Engineer: The target is a bacterial YcfA family protein: MTVVTGKALARALEKRGWSLLRISGSHHIYGKAGSIVRLSIPIHGSKPLKQGLARHLLKLADIDQEDI

The starting nanobody, numbered sequentially along its chain, is: QVQLVETGGGLVQPGGSLRLSCTASGFTFLFGWMHWVRQAPGKGLEWLSSISSYGYYTSYADSVKGRFTISRDNAKNTLYLQMNSLQPDDTAVYFCARTQFRGLGYERAYWGQGTQVTVSS

Modelled complex:
């Protein structure tokens, strides 16, 4: 079972052209040109994302977990 | 009032190095991608390098790959370009630029005034 941190997801998003639009509390809000999709990633140091949230965000971003 | 100010240009001999800086104000530096672009005398604009918000992604034009390194210090609102192994063909005005989008399209890119780099023996 692969552990996904908020930092790792943010890195994967930036590598795929996503831009950090704003920060609200611990949530880093990412978007991509041409899409209305917004990804809200809680980032707490190296703390892993809850597994259900990580899967949801990866699906919305169209990222295979094995490619992180 | 968005401002991007490049510094660090100058005259350098072939094979030399320079580090350019671009200091930003009037916007949240972390939010947006930053770029370096140059314009040689009598030529069009040439994109050189881009860096994402946290710096997790960088990209380079083939003409500078391996010689130039883009980086950013978000605490100092500053973008950098380390230029090594400079050659006469690198002579140009160097600009920093910022892009960000809103909704489905990009906002207008913001540009600095540029800094002259001259590589000559």
């Amino acid at each position: 079972m692969t552990v996904v941190t908020g930092k790792a997801l943010a890195r994967a998003l930036e590598k795929r052209g996503w831009s950090l639009l704003r920060i609200s509390g611990s949530h880093h809000i990412y978007g991509k040109a041409g899409s209305i999709v917004r990804l809200s990633i809680p980032i707490h140091g190296s703390k892993p994302l809850k597994q259900g949230l990580a899967r949801h965000l990866l699906k919305l971003a169209d990222i295979d977990q094995e490619d992180i | 009032q968005v401002q991007l100010v490049e510094t660090g240009g100058g005259l350098v001999q072939p094979g030399g190095s320079l580090r350019l800086s671009c200091t930003a104000s009037g916007f949240t530096f972390l939010f947006g991608w930053m770029h370096w672009v140059r314009q040689a005398p009598g030529k069009g604009l040439e994109w050189l390098s881009s860096i994402s918000s946290y710096g997790y992604y960088t990209s380079y034009a083939d003409s500078v790959k391996g010689r130039f390194t883009i980086s950013r210090d978000n605490a100092k609102n500053t973008l950098y370009l380390q230029m090594n192994s400079l050659q006469p063909d690198d002579t140009a005005v160097y600009f920093c630029a910022r892009t960000q989008f809103r909704g489905l399209g990009y906002e207008r890119a913001y540009w600095g005034q540029g800094t002259q780099v001259t590589v000559s023996s």

Analyst: All structures and binding outcomes here are computed predictions, not measurements.

Engineer: What does S53->A/Y54->K in the binder's CDR2 do?

Analyst: The calculation strongly disfavors it. S53 only grazes the target, whereas Y54 lies against target E14, L20 and H28 and hydrogen-bonds to H28. Losing tyrosine may be the larger cost, but the mutant has no reliable pose to interpret.

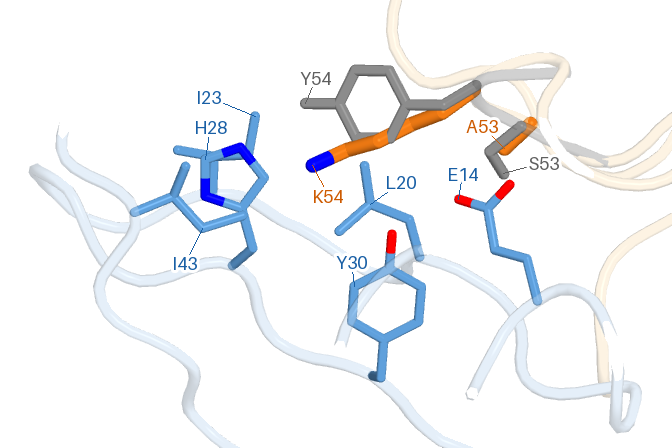
S53->A/Y54->K is laid onto the starting pose near target E14, L20 and H28, with old side chains gray, new ones orange and target residues blue. These views use one predicted model apiece and draw its polar contacts as dashes; the description keeps to bonds found in a majority of the models.

Engineer: And S53->N alone?

Analyst: It is strongly favored and becomes the baseline. Asparagine reaches farther than serine, packing against target S19 and L20 and hydrogen-bonding to the L20 backbone. Its amide probably suits an available backbone group on this strand.

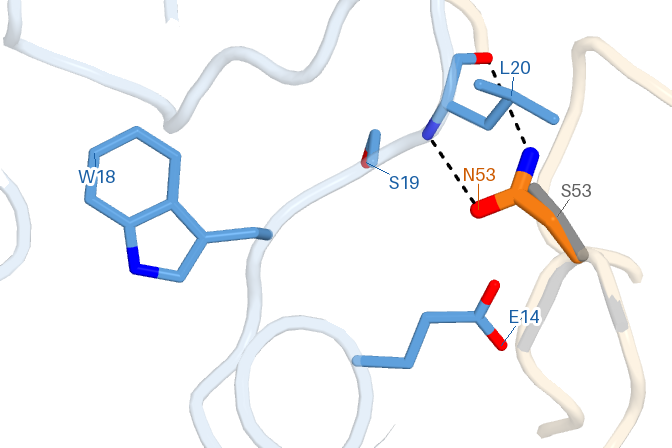
S53->N is shown with target E14, S19 and L20.

Engineer: How about Y56->W/Y57->A, farther along CDR2?

Analyst: The calculation favors the pair, and both carry forward. Tryptophan keeps tyrosine's contacts with target A10, R11 and E14 and adds K7, covering more of the helix. Alanine still touches target K15. The broader ring may help, though this comparison cannot divide the credit.

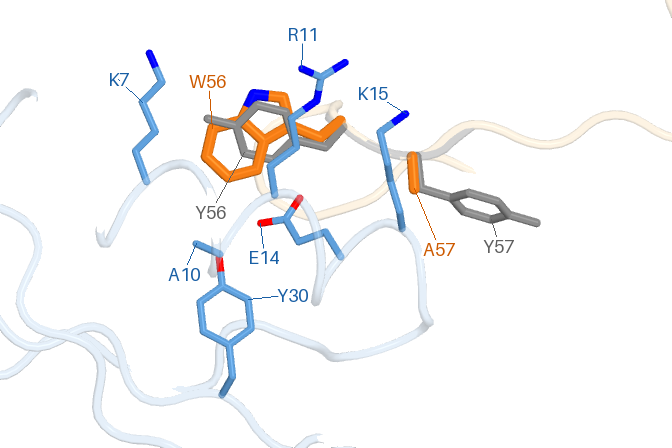
Y56->W/Y57->A appears beside target K7, A10, R11, E14 and K15.

Engineer: What happens with F31->Y/Y54->V, spanning CDR1 and CDR2?

Analyst: That mutant is disfavored. Y31 trades packing against target I23 for a hydrogen bond to its backbone. Valine keeps target E14 but loses L20 and H28, presumably for lack of reach. Binder W33 also loses its packing against target S19.

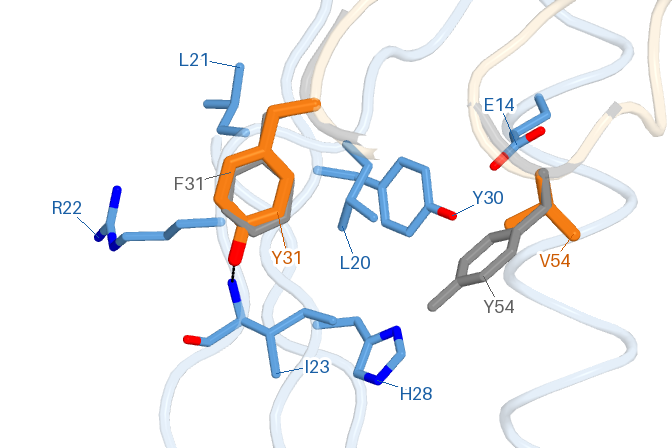
F31->Y/Y54->V is drawn with target E14, L20, I23 and H28.

Engineer: And F101->V in CDR3?

Analyst: This one is favored and joins the baseline. Valine touches the same target residues as phenylalanine: L21, K32 and A33. Elsewhere, binder W33 gains contact with target W18, and the binder's G103 backbone bonds to target R38. The smaller side chain may let the loops settle better.

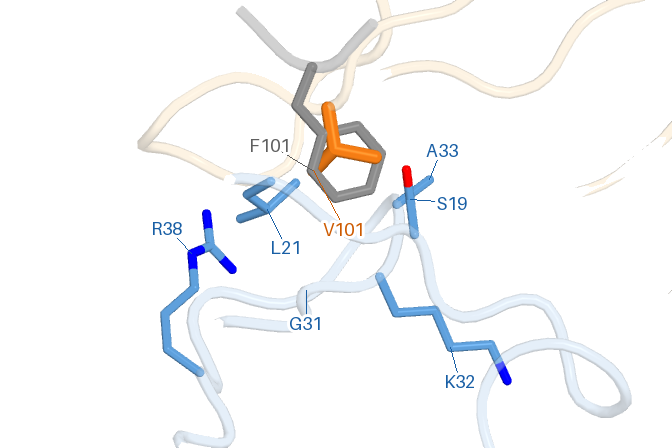
F101->V is shown among target L21, K32, A33 and R38.

Engineer: What does N53->T give?

Analyst: A strongly disfavored mutant. Threonine still touches target L20, but the packing against E14 and S19 disappears, as do the hydrogen bonds to E14 and the L20 backbone. Polarity alone seems insufficient without asparagine's length and geometry.

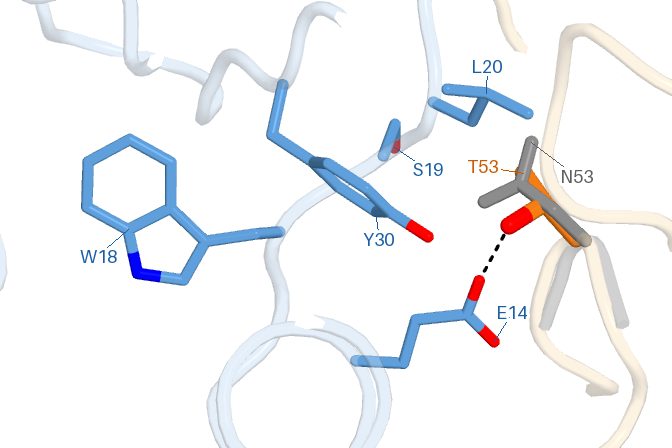
N53->T appears with target E14, S19 and L20.

Engineer: How does W56->Y/L104->I fare?

Analyst: The calculation disfavors it. Tyrosine gives up target K7. In CDR3, L104 only brushes target I36 and R38, and isoleucine makes no lasting contact. Reduced coverage of the helix is a plausible cause, although neither mutation is isolated.

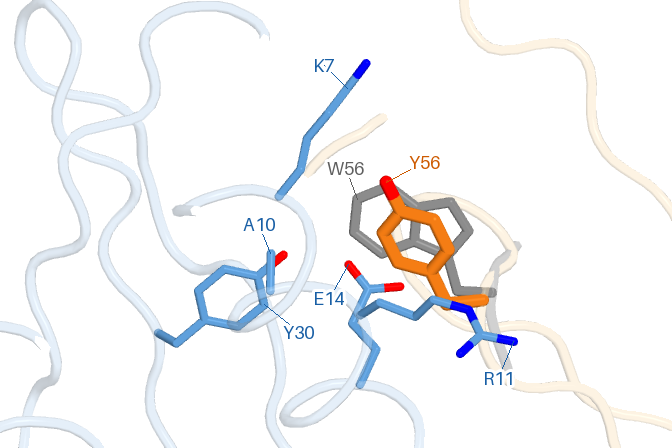
W56->Y is drawn beside target K7, A10, R11 and E14.

Engineer: What about F31->T/Y54->A?

Analyst: It is heavily disfavored, with no dependable pose. In the baseline, F31 lies along target L20 through I23, while Y54 spans target E14, L20 and H28. Removing both rings probably strips too much packing from around that strand.

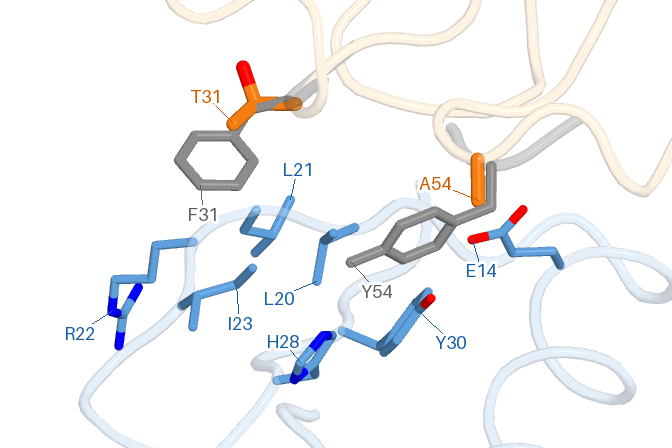
F31->T/Y54->A is overlaid on the baseline pose near target L20 through I23 and H28.

Engineer: And S52->E/A57->V in CDR2?

Analyst: The calculation strongly disfavors this pair and cannot place it with confidence. Binder S52 normally hydrogen-bonds to target E14, so glutamate could bring two negative charges together. Valine might also fit poorly beside target K15. Both explanations are inferences.

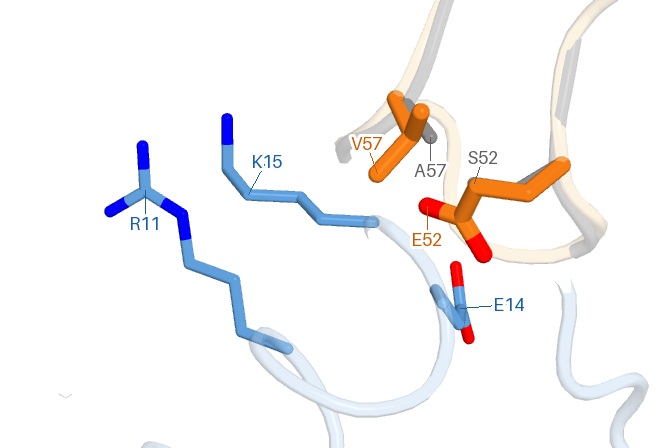
S52->E/A57->V is laid onto the baseline pose beside target R11, E14 and K15.

Engineer: What comes of W33->Y in CDR1?

Analyst: It is about level, so tryptophan stays. W33 contacts target E14, G17, W18 and S19 and bonds to the W18 backbone. Tyrosine packs less widely but keeps that bond and adds one to the E14 backbone, which may compensate.

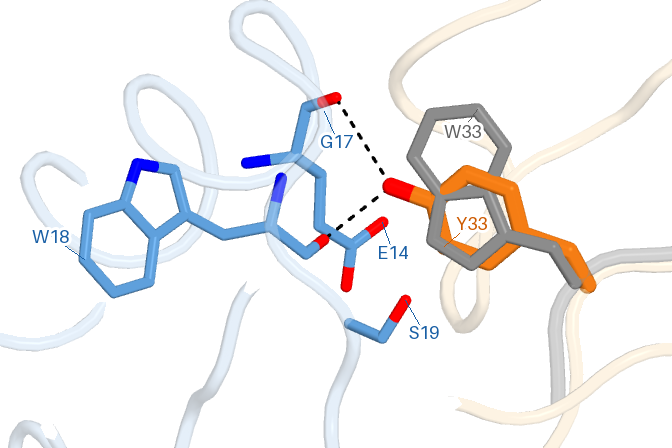
W33->Y is shown with target E14, G17, W18 and S19.

Engineer: How does Y54->V/V101->D compare?

Analyst: It is disfavored. V54 again loses target L20 and H28, while D101 keeps only target A33, losing L21 and K32. Aspartate shows no pairing with that nearby lysine. Both sites shed packing, so either could be responsible.

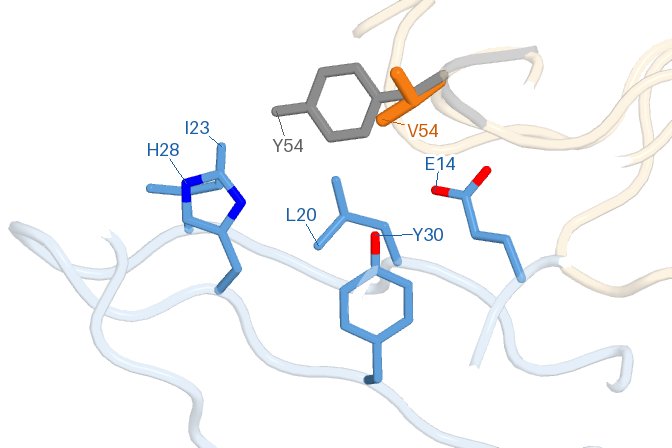
Y54->V appears with target E14, L20 and H28.

Engineer: And W33->L?

Analyst: The calculation disfavors leucine. Of tryptophan's target contacts it retains only S19, and its side chain cannot hydrogen-bond to the W18 backbone. Since tyrosine is tolerated, this site seems to prefer a ring bearing a hydrogen-bond donor.

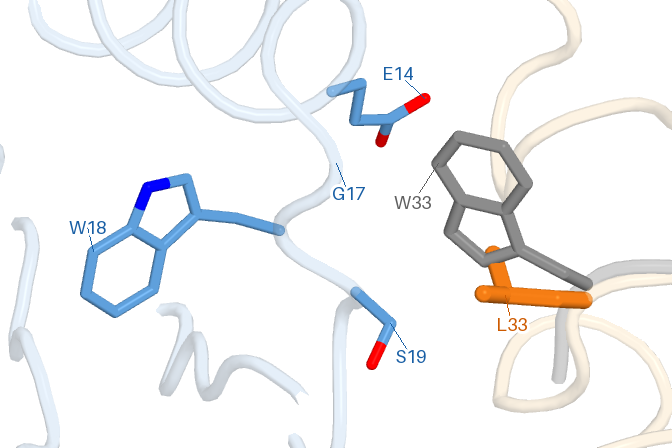
W33->L is drawn near target E14, G17, W18 and S19.

Engineer: What does G105->T do in CDR3?

Analyst: It is neither favored nor disfavored, and glycine stays. A backbone-to-backbone hydrogen bond with target G34 gives way to a faint touch on target A33, suggesting that the bond contributes little.

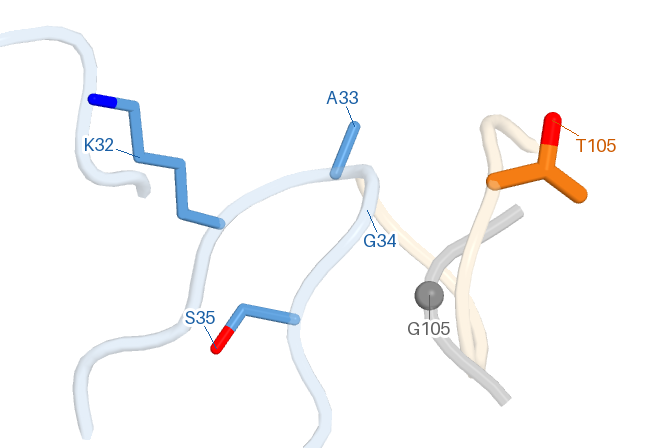
G105->T is shown beside target K32 through S35.

Engineer: What about F31->Y by itself?

Analyst: The result is essentially unchanged, so F31 remains. Tyrosine preserves the packing along target L20 through I23 and adds a bond to the I23 backbone without evident benefit. This points to Y54->V as the likelier cost in their earlier pairing, though the baseline differs.

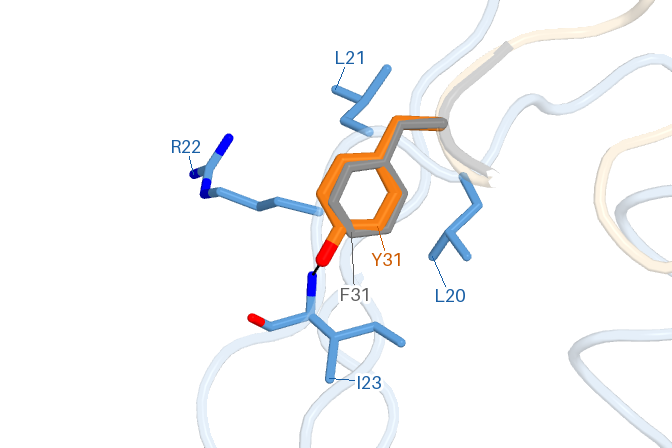
F31->Y appears along target L20, L21, R22 and I23.

Engineer: And L30->Y/W33->S, both in CDR1?

Analyst: That combination is strongly disfavored. The new tyrosine keeps target L20 and adds I23, but serine holds none of tryptophan's contacts. Binder N53 also loses its backbone bond to target E14. The loss at position 33 probably dominates, in keeping with the leucine result.

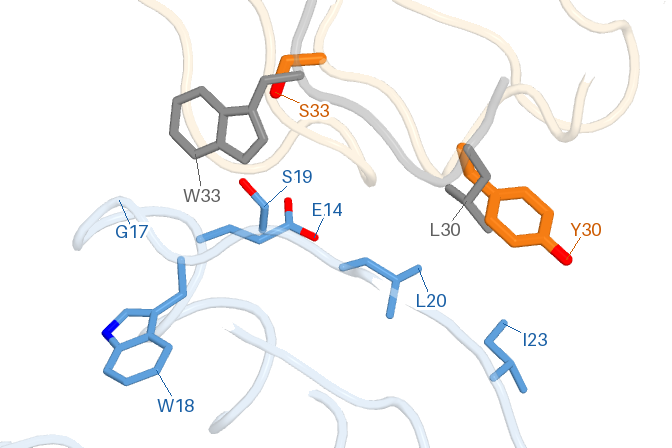
L30->Y/W33->S is drawn with target E14, W18, S19, L20 and I23.

Engineer: How does G103->A in CDR3 turn out?

Analyst: The calculation is indifferent, and the baseline stands. Glycine's backbone bonds to target R38, whereas alanine scarcely meets that residue. This loop contact looks dispensable.

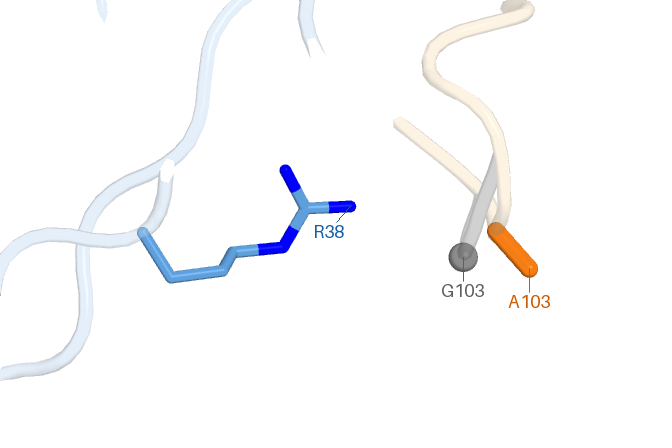
G103->A is shown beside target R38.

Engineer: What about A57->L?

Analyst: Leucine is disfavored here. Both side chains touch target K15, as does the starting tyrosine, so the contacts do not explain the difference.

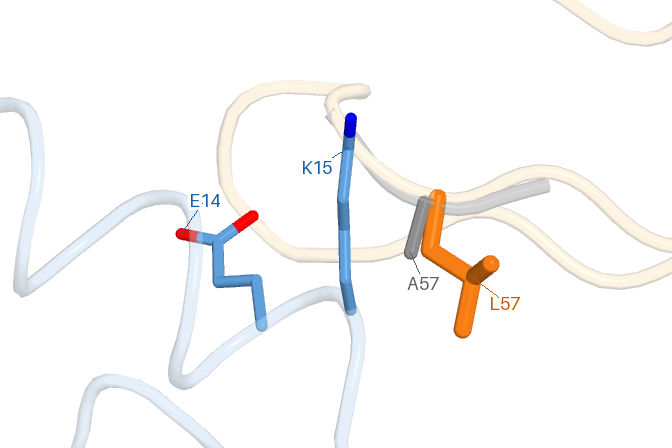
A57->L appears near target E14 and K15.

Engineer: And Y54->R?

Analyst: It comes out about even, and tyrosine is kept. Arginine loses the packing against target L20 and H28 but retains the E14 contacts and the hydrogen bond to H28. Reaching that histidine with a polar group, which valine cannot do, may matter more than having a ring. The earlier lysine mutant, though it carries a second mutation, cautions against assuming any long side chain will serve.

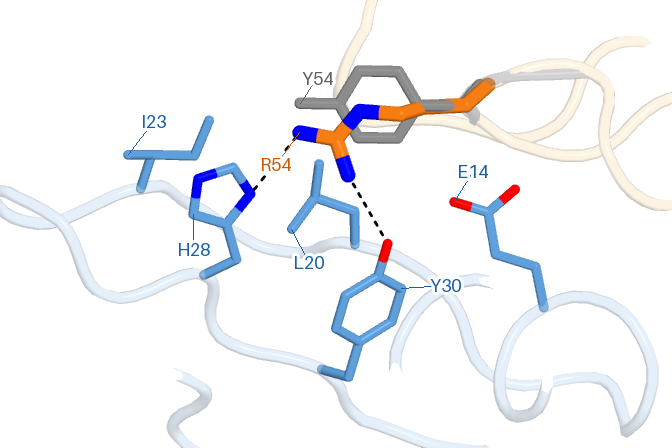
Y54->R is drawn with target E14, L20 and H28.

Engineer: What does G103->N give?

Analyst: No appreciable change, so glycine stays. Like alanine, asparagine loses the backbone bond to target R38 and only skims it. Its amide finds no steady partner on the target.

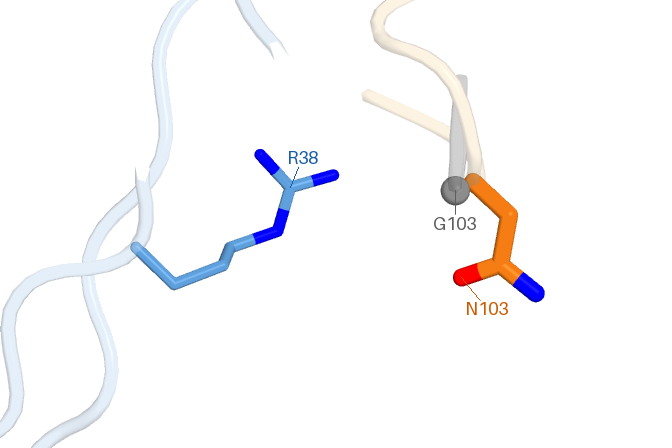
G103->N appears next to target R38.

Engineer: Which design ranks best overall?

Analyst: The one carrying S53->N/Y56->W/Y57->A/F101->V. The calculation strongly favors it over the start and predicts its interface with confidence: QVQLVETGGGLVQPGGSLRLSCTASGFTFLFGWMHWVRQAPGKGLEWLSSISNYGWATSYADSVKGRFTISRDNAKNTLYLQMNSLQPDDTAVYFCARTQVRGLGYERAYWGQGTQVTVSS

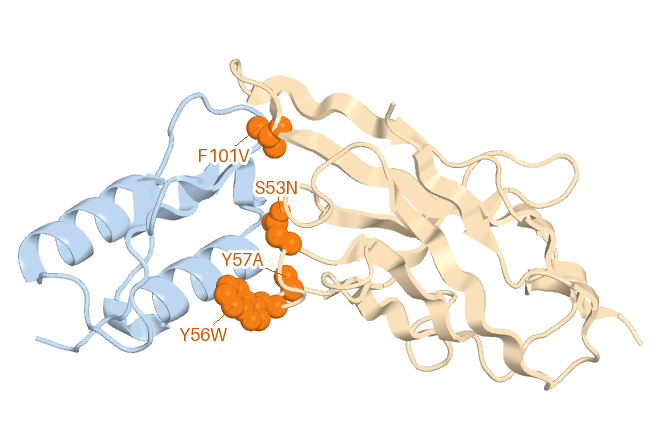
The final complex shows the target in pale blue and the binder in pale orange, with side chains that differ from the start as orange spheres.

Engineer: What does this target want from a binder?

Analyst: The predictions favor CDR1 and CDR2 covering the target's helix around E14 and its strand from S19 to I23. On the binder, that means an aromatic at 31, tryptophan or tyrosine at 33 to bond to the target backbone, and asparagine at 53 to do likewise. Position 54 does best with tyrosine or arginine reaching target H28. Serine at 52 and tryptophan at 56 appear to suit the helix, though that evidence comes from paired mutations. Alanine is preferred to leucine at 57, and valine to phenylalanine at 101.

The predictions argue against leucine at 33 and threonine at 53 and, less directly, against short side chains at 33 or 54 and acidic ones at 52 or 101. Positions 103 and 105 tolerate the substitutions tried, with no gain in predicted binding.